# Fitting a minibinder to the helices of a DUF1090 protein

The helical surface of the DUF1090 domain-containing protein from Luteibacter anthropi mixes acidic, basic and apolar side chains at close quarters. A binder has to cover the apolar ones while accommodating charges of both signs. Nothing here rests on binding measurements; every structure and effect is predicted.

Target sequence: MMFALIVASSAATAQSGGCDAKRQVIEGEIAYARAHANPARVQGLQRALAEVEAHCTDESLRSDAAKKISKAQDKLAKKQLDLKEARDQGKSPEKITERQRKVDDAHAELEQAIMDAK

Starting binder, 68 residues in three helices: MSEERRRLIEELRELMARLDALAAEKGVNSPRLRKGRRRAEDAFSGGASEEEIRKAIQNAERILFEIA

Predicted structure:
């Protein structure tokens, strides 16, 4: 663990944060599925691992994070508009409360997406 | 309940434990994660079909890889 021998790592060290974490989680799930004699699940997990190895990069993760933030912003704006329209139309207190909950959920999702992008 | 159903429930329970551990490590508590927990709880309630349990497993797995 305290070995500095990781210098033999390729440029993948620049990718090691998010992509390496995804790889490690999938590899752990493969080990679990093998230990429980679940070959169909192993096959599906090996496909997921190959997808990460082929396509995951620091840039792809940054692009995905930016897309999640943008989608969360759009969703929040839509839920805020739905709430405004419900109030303008004089909807029942129950319908107003439901719309507010959806706004709160969308706001929480946006905050989480921003936090995950750091 | 059938042996397959029992096995799937145990797999889901153990997967949810791993998912909750990762979520705690990452500080994730998104609406999708909360919905995934409710789906798993519904599956544990004893009325879920084997297909519903398999779908809950697939959903939990997808969330796990997303927050990894």
């Amino acid at each position: 663990m305290m070995f500095a021998l990781i210098v033999a790592s390729s440029a993948a060290t620049a990718q090691s944060g998010g992509c390496d974490a995804k790889r490690q989680v999938i590899e752990g799930e493969i080990a679990y599925a093998r230990a429980h004699a679940n070959p169909a699940r192993v096959q599906g997990l090996q496909r997921a691992l190959a997808e990460v190895e082929a396509h995951c990069t620091d840039e792809s993760l940054r692009s995905d994070a930016a897309k999640k933030i943008s989608k969360a912003q759009d969703k929040l704006a839509k839920k805020q508009l739905d709430l405004k329209e419900a109030r303008d139309q004089g909807k029942s207190p129950e319908k107003i409360t439901e719309r507010q909950r959806k706004v709160d959920d969308a706001h929480a999702e946006l905050e989480q997406a921003i936090m995950d992008a750091k | 309940m059938s042996e397959e159903r029992r096995r799937l429930i145990e797999e889901l329970r153990e997967l949810m434990a791993r998912l909750d551990a990762l979520a705690a490590e990452k500080g994730v508590n998104s609406p999708r994660l909360r919905k995934g927990r409710r789906r798993a709880e519904d599956a544990f309630s004893g009325g879920a079909s084997e297909e519903e349990i398999r779908k809950a497993i697939q959903n939990a797995e997808r969330i796990l890889f997303e927050i990894a």

Each round mutates the reference, meaning the best design so far. Mutations always refer to the binder.

## The rim and the charged patch

Round 1 makes S30T, and this form is predicted to perform on a par with the reference. S30, in the loop before helix 2, has no steady target contact, and threonine only grazes target Q112. The added methyl seems to have little to do, and serine stays.

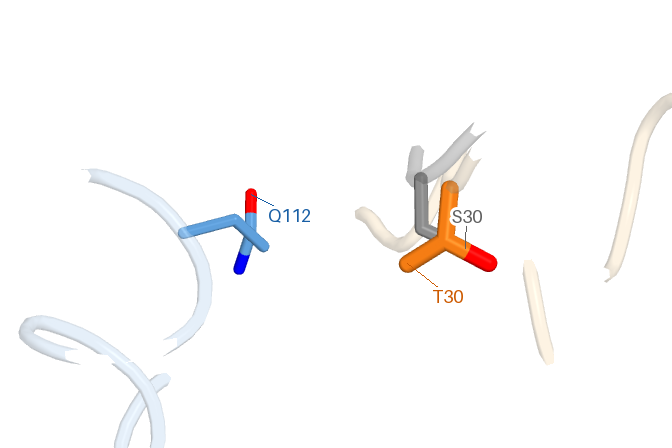
S30T beside target Q112, with the old side chain gray, the new one orange and target residues blue. The close-ups each come from a single predicted structure, whose polar contacts are dashed; a bond that most other predictions lack is treated as absent in the text.

With R18Q and E61K in round 2, predicted binding suffers severely. In the reference, R18 on helix 1 forms a salt bridge with target E29 and packs against target Y32, while E61 on helix 3 pairs with target R41. Glutamine removes one charge and lysine reverses the other, plausibly breaking both bridges. The variant has no reliable placement, and the blame cannot be divided.

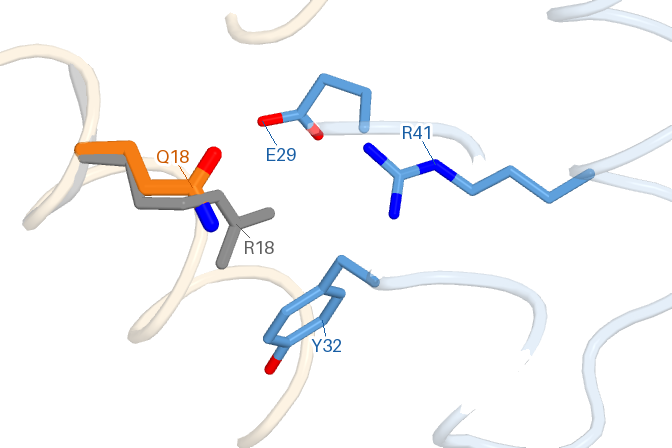
R18Q laid onto the earlier pose, with target E29, Y32 and R41.

Round 3 carries E61D, and the binder is expected to bind about as before. The shorter acid keeps both the bridge to target R41 and the unfavorable proximity to target E29. With that balance unchanged, the reference stands.

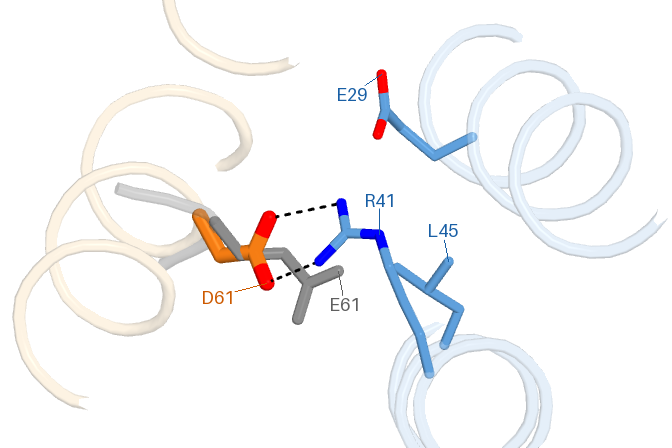
E61D with target E29, R41 and L45.

## The apolar patch and its neighbors

Given S45K and L64I, the round 4 variant is expected to fall far short of the reference. S45 on helix 2 makes no steady contact, whereas L64 on helix 3 rests against target V25 and E29. Isoleucine branches closer to the backbone and may fit there less well, but no convincing pose emerges, and the lysine could also be responsible.

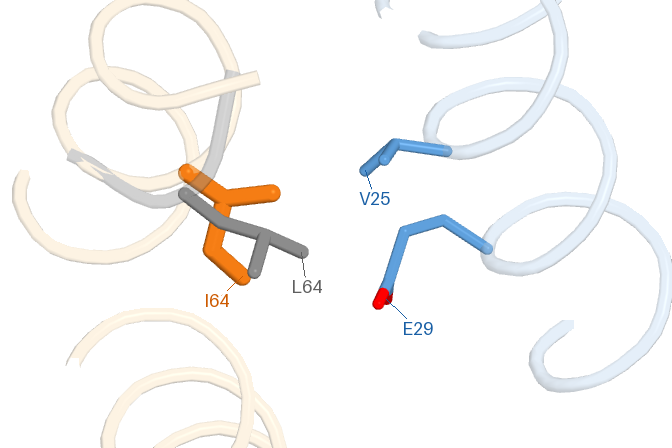
L64I with target V25 and E29.

Round 5 combines P31V and F65E, a form predicted to perform far worse than the reference. P31 on helix 2 lies against target D105 and E109, and F65 on helix 3 covers target V25, I26, E29 and L45. The new pose is uncertain. A carboxylate probably suits that largely apolar, partly acidic patch poorly, though losing the proline may contribute.

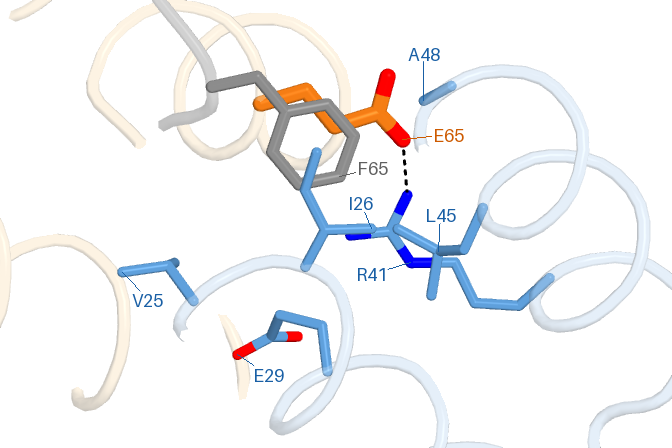
F65E with target V25, I26, E29, R41, L45 and A48.

For L15G and R18S in round 6, modelled binding drops sharply. Binder L15 only brushes target E29 and R41, but glycine tends to destabilize a helix. Serine lacks the charge and reach that R18 uses on target E29 and Y32. Either could explain why the binder finds no dependable position.

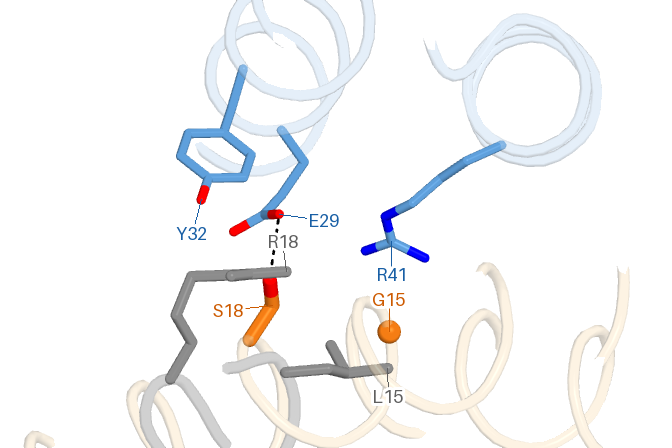
L15G and R18S with target E29, Y32 and R41.

## Helices 1 and 3

Round 7 introduces R62Q, and computed binding remains about the same. Neither side chain at this helix 3 position steadily touches the target. Neighboring E61 gains packing against target R41, with no evident benefit, and the mutation is not retained here.

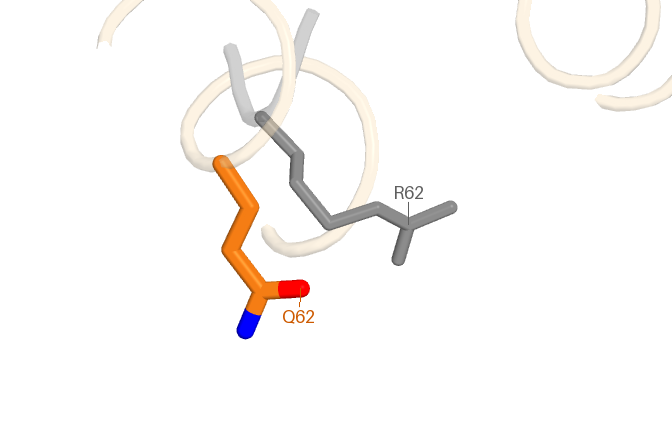
R62Q, with no target residue close enough to be drawn.

Given R18W and L64K, round 8 is expected to bind far less well than the reference. Tryptophan cannot replace the bridge from R18 to target E29, and lysine brings a charge to where L64 meets target V25. Both are plausible costs, although the variant's placement is too doubtful to check them.

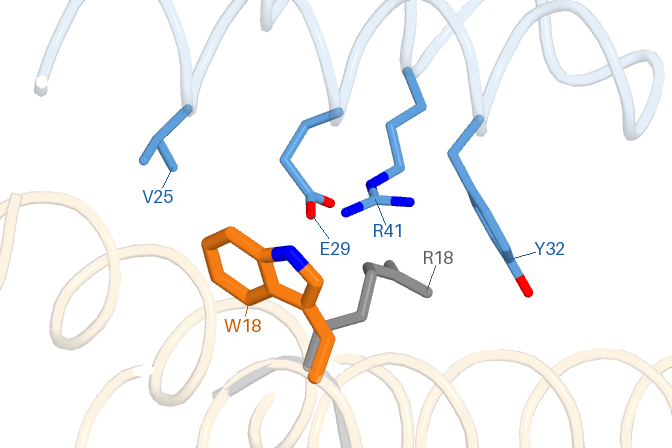
R18W laid onto the earlier pose, with target V25, E29, Y32 and R41.

The E14K and F65L form of round 9 is predicted to perform worse than the reference. E14 on helix 1 hydrogen-bonds to and packs against target Y32, and lysine would add positive charge near target R41. Leucine keeps position 65 apolar but changes its shape. Without a trustworthy pose, the two effects remain entangled.

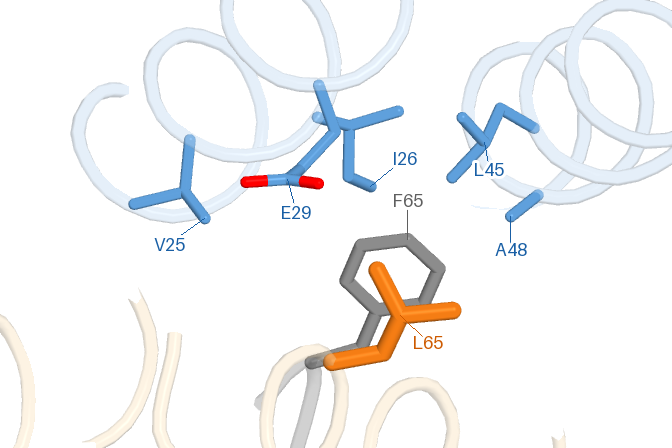
F65L with target V25, I26, E29, L45 and A48.

## Helix 2 and the surroundings of target R41

Round 10 pairs L15A with P31A, and predicted binding suffers greatly. Alanine trims the lightly engaged L15 and removes the proline ring that rests on target D105 and E109. The pose becomes unreliable. These modest contacts hardly explain so large a loss, and the binder's own fold may be affected.

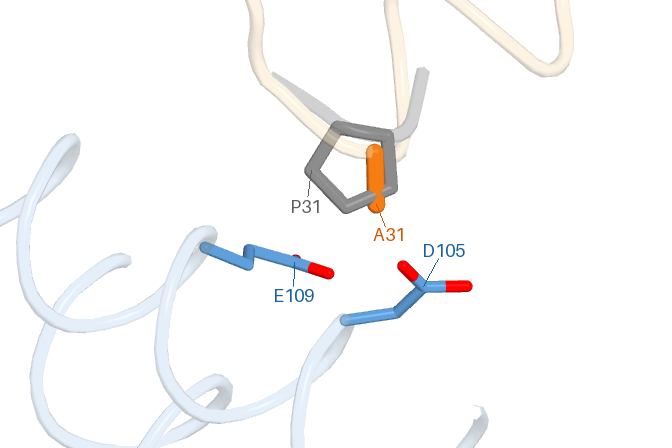
P31A with target D105 and E109.

Round 11 brings E61P and R62Q, and the binder is now predicted to bind more readily. Proline gives up the bridge to target R41, but it also removes an acid near target E29 and packs against target L45. Q62 has no steady contact.

The pose shifts, bringing binder L15 against target R41 and binder L64 against target I26. Binder F65 leaves target V25, I26 and L45 and now lies against target K22, V52 and C56. Since R62Q alone changed little, the proline is the likelier cause, though it is never tested alone. Both mutations enter the new reference.

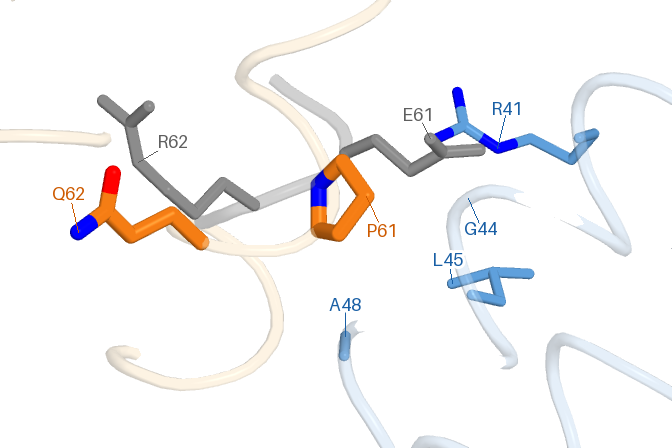
E61P and R62Q, with the old binder laid onto the new pose, beside target R41, G44, L45 and A48.

Given R18Y and R34H, the round 12 variant is expected to trail this reference by a wide margin. R18 still engages target E29 and Y32 in the reference, while R34 on helix 2 just reaches target Q112. Losing the R18 salt bridge is a likely cost, but no firm pose is obtained and the histidine cannot be cleared.

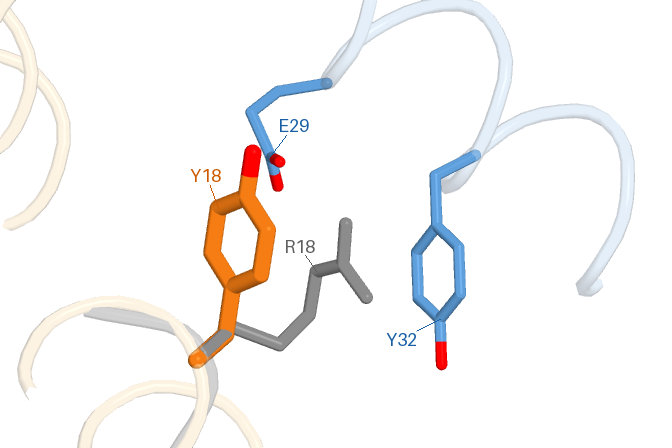
R18Y laid onto the earlier pose, with target E29 and Y32.

## Near target K22

Round 13 makes F65A, a form predicted to perform better than the reference. Alanine surrenders the ring's packing on target K22, V52 and C56, keeps the backbone hydrogen bond to K22, and settles against target I26. Binder R18 now also packs on target E29, although it comes near the like charge of target R41. Binder R34 gains a bridge to target E109, while L64 loses touch with target V25.

In the shifted pose, the smaller side chain may let the whole binder seat better. F65A joins the reference.

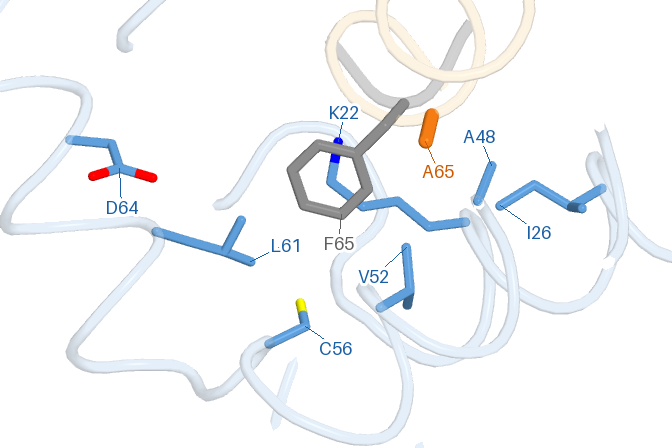
F65A with target K22, I26, A48, V52, C56, L61 and D64.

## The loop and helix 1

With N29D in round 14, predicted binding suffers. Binder N29, in the loop after helix 1, packs against target Q112, whereas aspartate holds no steady contact. The bridges from binder R34 to target E109 and from binder E66 to target K68 also disappear. Nearby target acids such as D116 may repel the new charge, and asparagine stays.

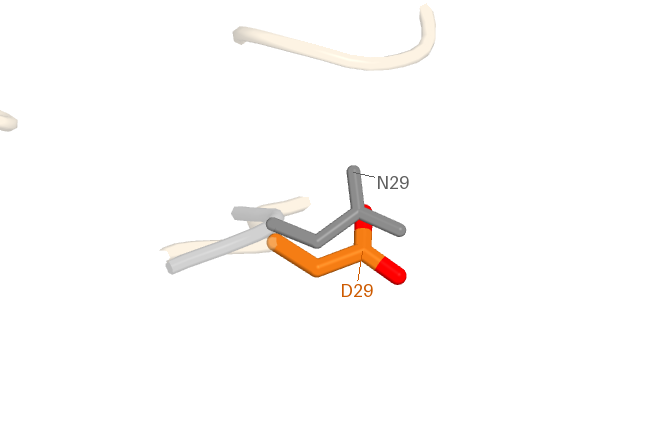
N29D, with the old binder laid onto the new pose and no target residue close enough to be drawn.

Round 15 carries E14D, and the binder is expected to bind much as before. By now E14 both packs against target R41 and forms a salt bridge with it. Aspartate keeps only the bridge, suggesting that charge matters more than length here. The reference is unchanged.

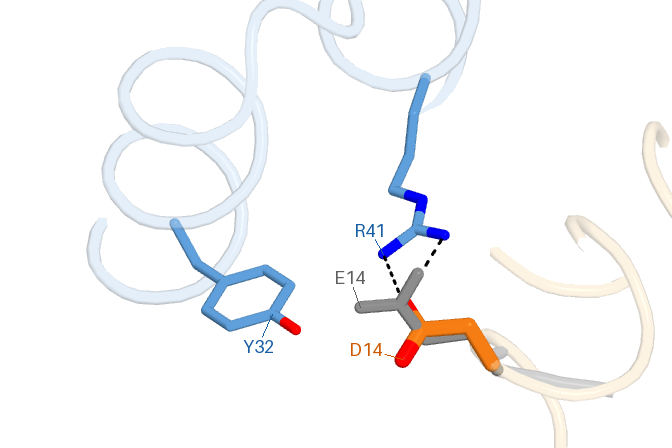
E14D with target Y32 and R41.

Given R18Q and N29S, round 16 is expected to fall well short of the reference. Glutamine cannot sustain the ionic pairing with target E29, and serine may be too short to rest on target Q112. No credible pose forms, so neither explanation is confirmed.

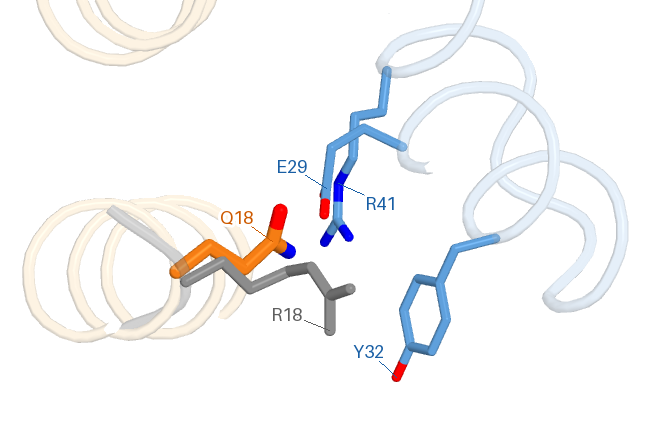
R18Q laid onto the earlier pose, with target E29, Y32 and R41.

## What the target asks of a binder

The best design is that of round 13, carrying E61P, R62Q and F65A. It is predicted to bind far better than the start, with a confidently modelled interface.

Final sequence: MSEERRRLIEELRELMARLDALAAEKGVNSPRLRKGRRRAEDAFSGGASEEEIRKAIQNAPQILAEIA

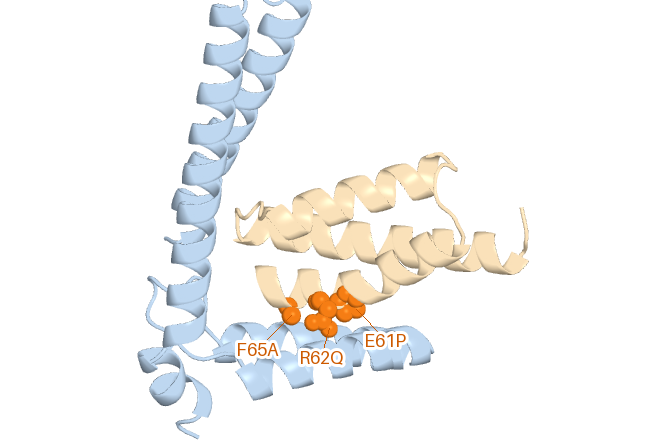
The final complex, with the target pale blue, the binder pale orange and the side chains that differ from the start as orange spheres.

On binder helix 1, the predictions favor acids at 11 and 14 facing target R41, with L15 packed alongside. They also favor arginine at 18, against target E29 and Y32. Every variant lacking R18 fares far worse, although each carries a second mutation.

On helix 3, they favor compact, uncharged side chains: P61 on target G44 and L45, Q62 on target A48, and A65 on target I26. Binder L64 adds apolar packing against target I26 and E29. The backbone at 65 and 66 hydrogen-bonds to target K22, and binder E66 pairs with target K68. The preference for alanine at 65 is shown only after the pose shifts.

At the rim, the models favor neutral N29 against target Q112 and basic R34 against target E109. They argue against an acid at 29 and, less directly, against replacing R18, P31 or L64, or putting a charge at 65.